# Reshaping a nanobody against a Hoeflea winged helix-turn-helix regulator

The target was a winged helix-turn-helix transcriptional regulator from Hoeflea, possibly a single domain of it: MAGPPIAETLTALIGDRAYLALVEHYGGTRLYVPRSAGLSDLPGQIGEAAAGKLASAYGGEYIKVPLDRERRASHYRNNRLSNAEIARRLGITESGVERLFKRVRKAADDDQLSLL

The starting nanobody, numbered sequentially along its chain: QVQLVESGGGLVQPRGSLRLSCAASGFTSIILTMSWYRQAPGKEREMVSTITVLVGIINYSDSVKGRFTISRDNAKNTVYLHMNSLKPEDTAVYYCNAKDRGDSPWGQGTQVTVSS

The two are predicted to dock like this:
Amino acid sequence: MAGPPIAETLTALIGDRAYLALVEHYGGTRLYVPRSAGLSDLPGQIGEAAAGKLASAYGGEYIKVPLDRERRASHYRNNRLSNAEIARRLGITESGVERLFKRVRKAADDDQLSLL
Amino acid sequence: QVQLVESGGGLVQPRGSLRLSCAASGFTSIILTMSWYRQAPGKEREMVSTITVLVGIINYSDSVKGRFTISRDNAKNTVYLHMNSLKPEDTAVYYCNAKDRGDSPWGQGTQVTVSS
């Protein structure tokens, strides 16, 4: 097994809300993390505290920000966005959104069955 | 395409209050962040406040913290900037900005003048 996924590492570092904002803005890209949070857009995008924690941990480095479509899609559904709106935000088709939610539902069902 | 229309600017006395509005229309489901910027004559445009649309993270520049409040009306795709305790140095053209992952359209701006 590889080490813990970068998504888990980033979530533990900056928290769930800030991580969602991070992947919403930068998912699927390499992000340069400035040593000083105040010289970037990050405080306005993920919050001052979270930007500071990124700078402390990764200042002067690039990080590969996860695409994390499943976690983003779940968040958008919780905000009552339609499949068409979710597709536009994720940059995929509505069919892609449908397949994504089938995977999420299947994984949840498998977790439930493994507890029997 | 997103269109932004600012309103609510005007002439106000020091320590007065003013509320700016920015109405977004068009393809608004892809907007990640809405922001207020301002530009005084001879100065660079500077960030005033930002809000991430679905996550709800809010940030203010140091110069306006405690005096300005940004808010969003979910039903109308409208962002407000409630400005209190206004000072002559707050005199500027205030611009609304909407950011998605690709585009960053601007409104035409609204003039705020605080008499000295």

Nothing here was measured in a laboratory: all structures and all effects on binding were computed predictions.

## Positions in CDR1, CDR2 and CDR3

Step 1 changed the binder's glycine 56 to aspartate and was predicted to impair binding severely. Gly56, in CDR2, had made a backbone hydrogen bond to the target's Arg17. An acid might seem a natural partner for arginine, but the variant could not be placed reliably on the target. Perhaps the loop needed glycine's small size or unusual backbone freedom.

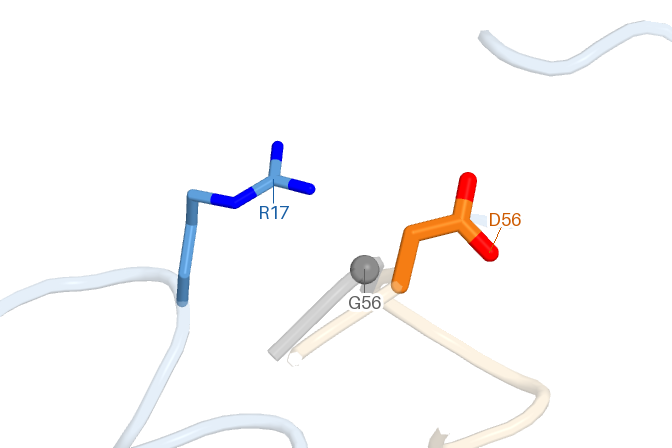
Glycine 56 to aspartate by the target's Arg17, with the old residue in gray, the new side chain in orange and the target in blue. Only one of the repeated predictions is pictured each time, with dashes for its possible hydrogen bonds; the description keeps to bonds found in a majority of the models.

In step 2, isoleucine 31 to methionine was predicted to impair binding. This CDR1 residue had hydrogen-bonded to the target's Arg89 through its backbone, which methionine could in principle also do. Yet the complex became uncertain, suggesting that isoleucine's branched side chain helped shape the loop.

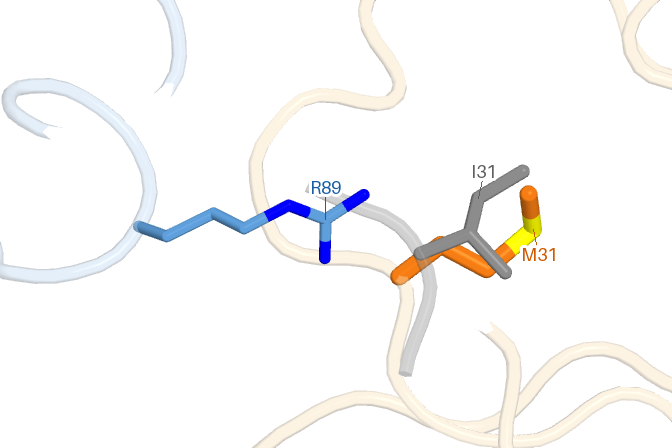
Isoleucine 31 to methionine beside the target's Arg89.

Step 3 combined serine 29 to glutamate with glycine 56 to tryptophan, and predicted binding fell sharply. Ser29 in CDR1 had rested against the target's Glu85, hydrogen-bonded to Arg88 and reached Arg89 with a backbone hydrogen bond. No dependable binding mode remained. Glutamate might have been repelled by Glu85, though putting the largest side chain in place of Gly56 could have been enough.

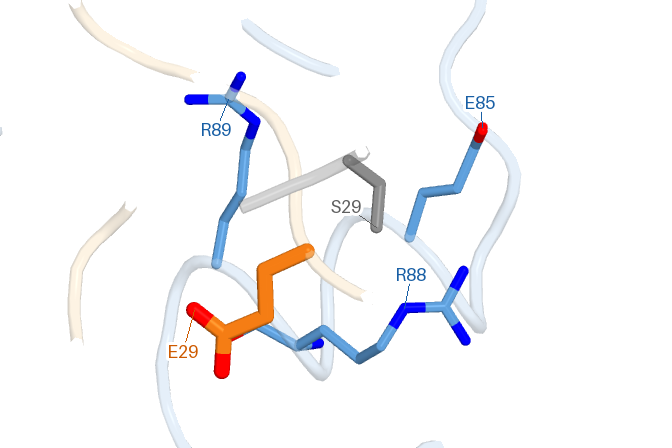
Serine 29 to glutamate, overlaid on the earlier pose, with the target's Glu85, Arg88 and Arg89.

Leucine 32 to arginine and arginine 101 to histidine, paired in step 4, were predicted to impair binding greatly. Leu32 in CDR1 had lain against the target's Glu24 and His25. Arg101 in CDR3 had hydrogen-bonded to the backbone of the target's Gly27, despite the nearby positive charge of Arg72. Histidine should have eased that repulsion, but the variant found no convincing position, and the two substitutions could not be judged separately.

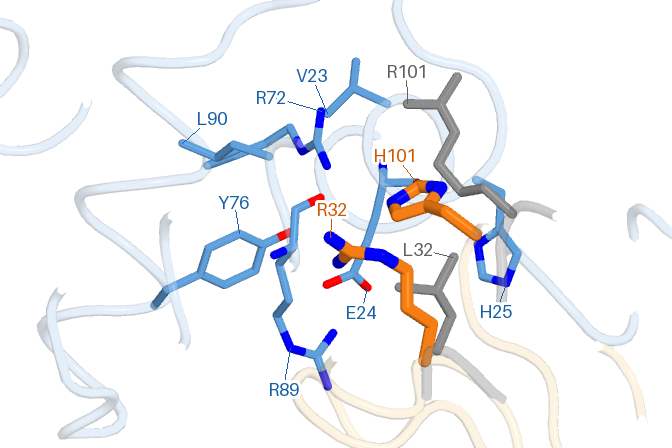
Leucine 32 to arginine and arginine 101 to histidine, overlaid on the earlier pose, with target residues including Glu24, His25 and Arg72.

Step 5, isoleucine 31 to glutamate, brought a large predicted loss of binding. The new acid offered a possible salt bridge to the target's Arg89, where isoleucine had made only a backbone hydrogen bond, but no credible complex emerged. Its effect was greater than methionine's, so greasy character probably mattered here as well as shape.

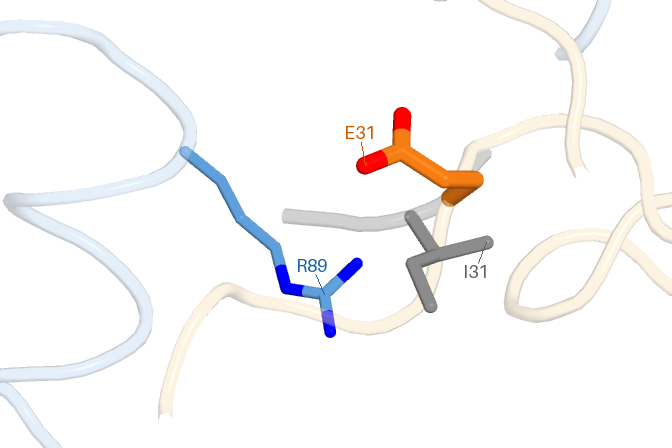
Isoleucine 31 to glutamate near the target's Arg89.

Step 6 made two substitutions, isoleucine 31 to tyrosine and lysine 99 to threonine, which were predicted to impair binding heavily. Lys99 in CDR3 had formed a salt bridge with the target's Asp41, something short, neutral threonine could not supply. With a bulky ring also replacing Ile31 near the target's Arg89, either change might explain why the binder's placement became unclear.

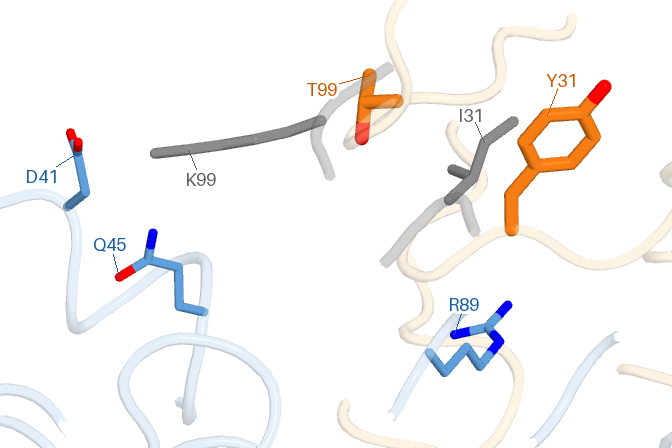
Isoleucine 31 to tyrosine and lysine 99 to threonine, with the target's Asp41, Gln45 and Arg89.

In step 7, serine 29 to tyrosine with isoleucine 31 to valine was predicted to impair binding. Both original residues had made backbone hydrogen bonds to the target's Arg89, and the altered loop yielded no trustworthy complex. Valine kept isoleucine's branching with one carbon fewer, while tyrosine added considerable bulk. Their separate effects were unknown, and the starting design remained the incumbent, the best so far.

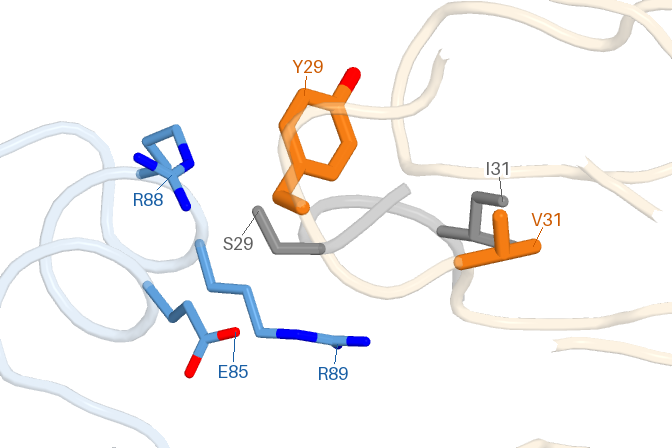
Serine 29 to tyrosine and isoleucine 31 to valine, facing the target's Glu85, Arg88 and Arg89.

## Around the target's Gly44 and His25

Step 8 changed asparagine 59 to histidine and was predicted to improve binding. Like asparagine, the CDR2 histidine sat against the target's Pro43 and Gly44, while the binder's Thr50 lost its hydrogen bond to the Gly44 backbone. The contacts alone did not explain the gain, though a flat ring may have covered this stretch of helix better. His59 joined the incumbent.

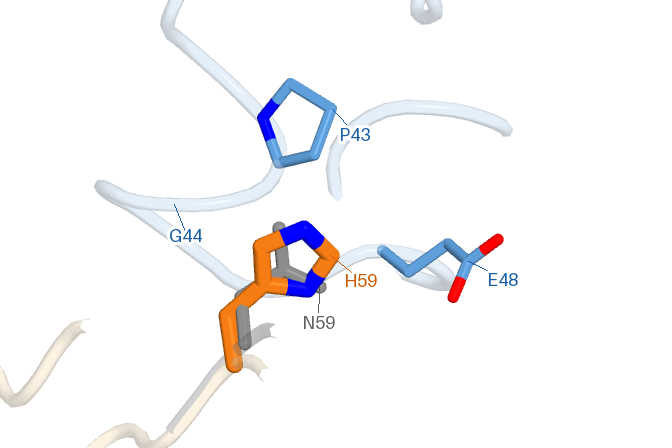
Asparagine 59 to histidine, with the target's Pro43, Gly44 and Glu48.

Step 9 paired leucine 32 to tyrosine with glycine 56 to arginine, for a steep drop in predicted binding. Tyrosine put a broad ring where leucine had fitted against the target's Glu24 and His25, and arginine brought bulk and like charge toward the target's Arg17. Either could have left the complex as poorly defined as it was.

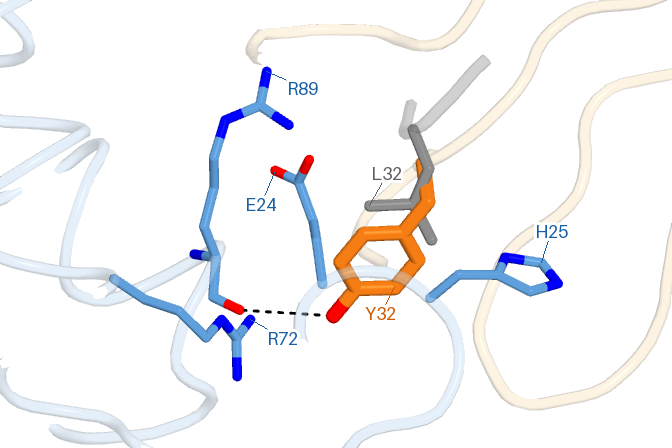
Leucine 32 to tyrosine, with the target's Glu24, His25, Arg72 and Arg89.

Leucine 32 to serine, alone in step 10, was predicted to impair binding severely. The binder no longer settled into a clear position. A small polar side chain probably could not replace the nonpolar surface that leucine had pressed against the target's Glu24 and His25. Even charged and polar residues can offer carbon chains and ring faces for such packing.

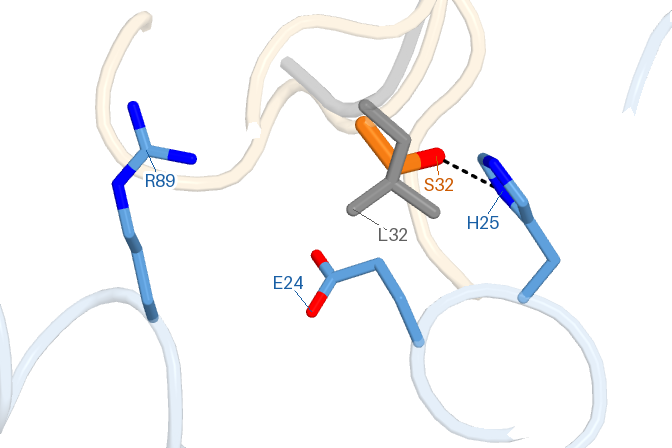
Leucine 32 to serine beside the target's Glu24, His25 and Arg89.

## Around the target's Tyr76, Arg17 and Gln45

Step 11 introduced serine 29 to phenylalanine and leucine 54 to methionine, and the pair was predicted to improve binding. Phe29 lay against the target's Arg88, as serine had, but without serine's backbone hydrogen bond to Arg89. In CDR2, Met54 kept leucine's contacts with the target's Tyr76, Leu81 and Arg89, reached Glu24 and Asn79, and added a backbone hydrogen bond to His75. Its longer, flexible chain may have filled this site better, although neither substitution was tested alone. Both were carried forward.

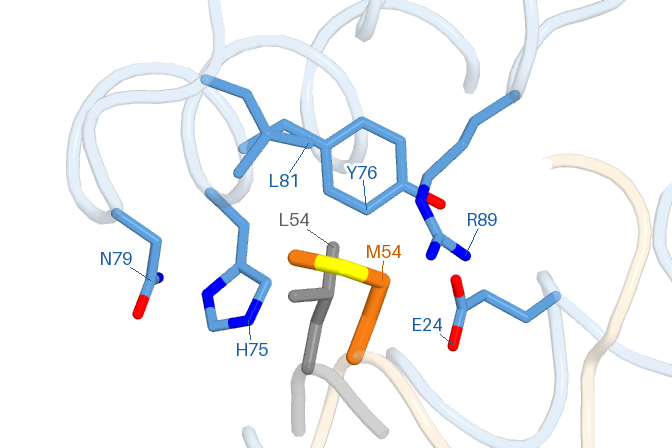
Leucine 54 to methionine among the target's Glu24, His75, Tyr76, Asn79, Leu81 and Arg89.

Predicted binding improved in step 12, with threonine 33 to glutamine and valine 55 to isoleucine. Thr33 in CDR1 had hydrogen-bonded to the target's His25, whereas the longer glutamine bonded to the Gly44 backbone. Ile55 in CDR2 retained valine's backbone hydrogen bond to the target's Arg17 and its packing against Arg17, Leu20 and Ala21. The new polar partner, an extra carbon on that greasy patch, or both may have helped. The pair entered the incumbent.

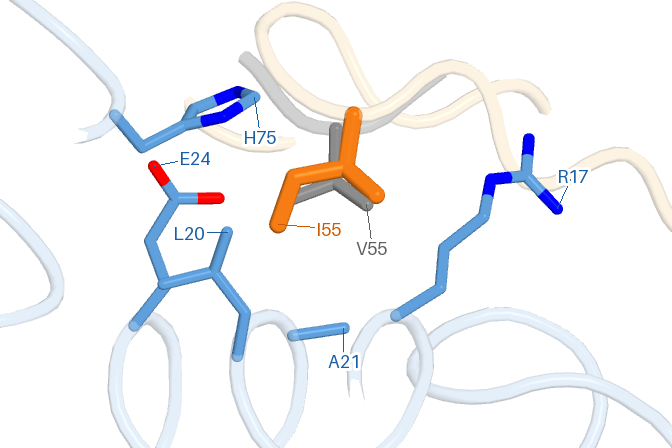
Valine 55 to isoleucine, with the target's Arg17, Leu20, Ala21, Glu24 and His75.

Step 13 tried isoleucine 31 to leucine with threonine 52 to isoleucine and was predicted to impair binding greatly. By then Ile31 only grazed the target's Arg89, while Thr52 in CDR2 rested on the target's Gln45. The variant had no well-supported placement. Moving the branch at position 31 may have disturbed CDR1, or a larger residue lacking threonine's hydroxyl may have fitted poorly at 52.

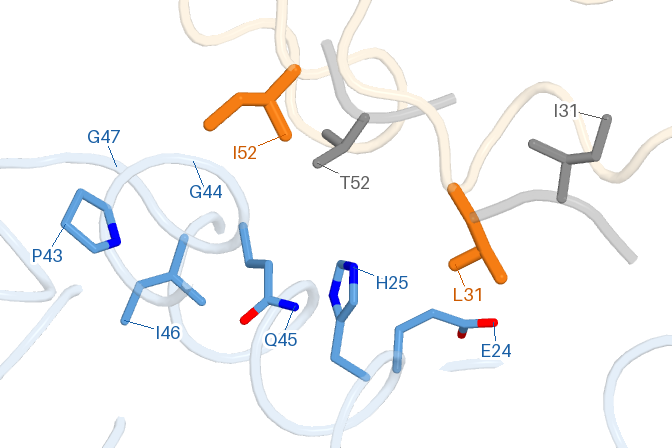
Isoleucine 31 to leucine and threonine 52 to isoleucine, with target residues including Glu24, His25 and Gln45.

## CDR1 and its neighbours

In step 14, phenylalanine 29 to leucine and arginine 101 to asparagine were predicted to impair binding. In the incumbent, Phe29 lay on the target's Arg88 and now made a backbone hydrogen bond to Arg89, while Arg101 hydrogen-bonded to the backbones of the target's Glu24 and Gly27. Neither replacement kept a consistent contact, plausibly because both were smaller. Removing the like charge near the target's Arg72 evidently did not compensate.

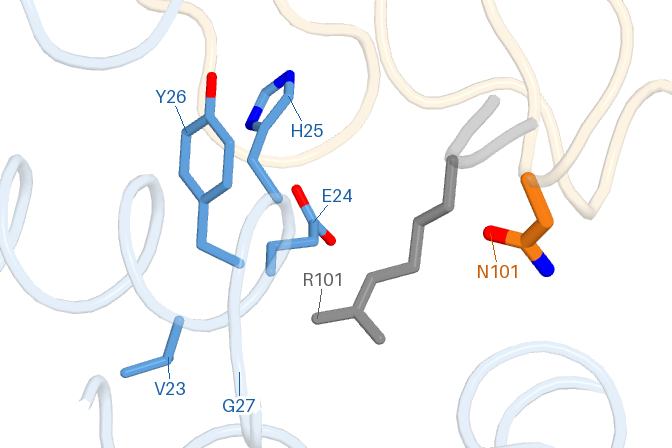
Arginine 101 to asparagine beside the target's Val23, Glu24, His25, Tyr26 and Gly27.

Step 15, isoleucine 30 to arginine, was predicted to improve binding. Ile30 had touched the target's Arg88 in the starting design, but neither the incumbent's isoleucine nor the new arginine maintained any contact with the target. The interface therefore offered no explanation, though a charged residue might have suited an exposed position in CDR1. Arg30 was kept.

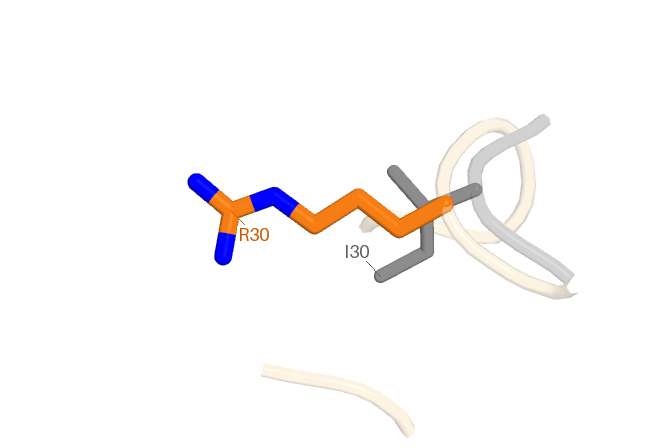
Isoleucine 30 to arginine, with no target residue close enough to be drawn.

Step 16 combined leucine 32 to valine with methionine 54 to asparagine, and the predicted loss of binding was large. Valine shortened the side chain facing the target's Glu24 and His25. Asparagine put a short amide where methionine had spanned the target's Glu24, Tyr76, Leu81 and Arg89. The complex was left unresolved, possibly because nonpolar packing had been reduced at both sites.

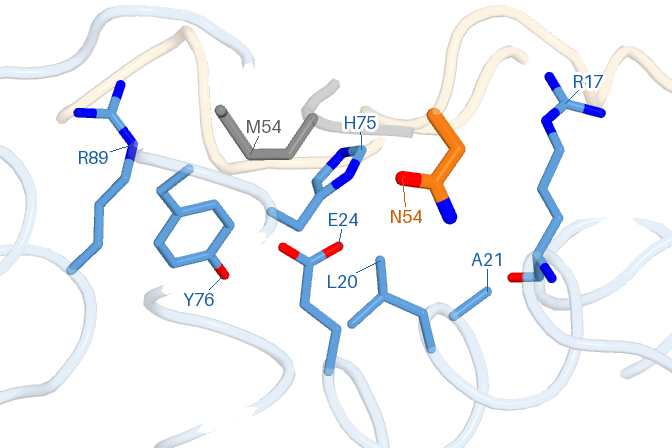
Methionine 54 to asparagine, overlaid on the earlier pose, with target residues including Glu24, His75, Tyr76 and Arg89.

In step 17, leucine 32 to glutamine was predicted to impair binding severely. Gln32 still touched the target's His25 and exchanged packing against Glu24 for a hydrogen bond to its backbone. The binder's Thr52 also gained contact with His25, and Ile55 with the target's His75. These additions did not explain the loss, but burying a polar amide in leucine's place may have cost more than they returned.

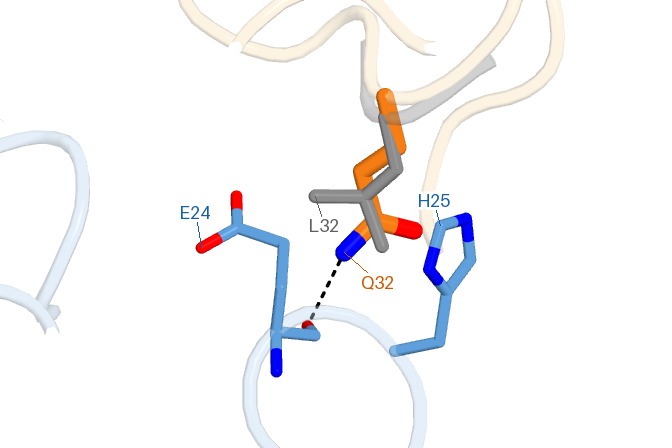
Leucine 32 to glutamine against the target's Glu24 and His25.

## The whole interface

The best design was the incumbent from step 15, carrying Phe29, Arg30, Gln33, Met54, Ile55 and His59. It was predicted to bind far better than the starting nanobody, with a confidently modelled interface.

Its sequence was: QVQLVESGGGLVQPRGSLRLSCAASGFTFRILQMSWYRQAPGKEREMVSTITVMIGIIHYSDSVKGRFTISRDNAKNTVYLHMNSLKPEDTAVYYCNAKDRGDSPWGQGTQVTVSS

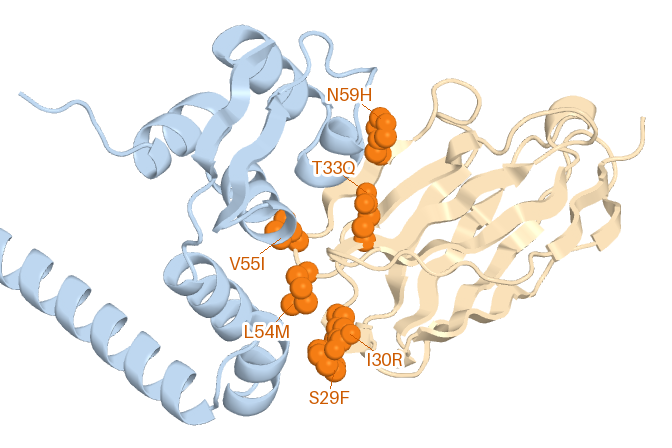
The final complex, with the target in pale blue, the binder in pale orange and the side chains that differ from the start as orange spheres.

## What this target wants from a binder

The predictions favored nonpolar side chains against the target's helices: binder Leu32 on Glu24 and His25, Met54 among Glu24, Tyr76, Leu81 and Arg89, Ile55 on Arg17, Leu20 and Ala21, and Phe29 on Arg88. The case for Leu32 was clearest, while the other three arrived in paired substitutions. Around the target's Pro43 to Ile46, the favored design used a histidine ring at 59, a hydrogen-bonding glutamine at 33, and the original Thr52 and Ile57.

Long, positive side chains supplied further contacts. The binder's Lys65 and Lys99 formed salt bridges with the target's Glu48 and Asp41, respectively, and Arg101 hydrogen-bonded to the target backbone at Val23, Glu24, His25 and Gly27. Away from the contact surface, arginine was preferred to isoleucine at binder position 30.

The predictions also favored keeping the binder's Gly56 and Ile31, since every variant that replaced either fared worse, even though Ile31 ended with little direct role. They argued against polar residues at position 32, even one offering a hydrogen bond, and against adding an acid at 31 or 56 simply because a target arginine lay nearby.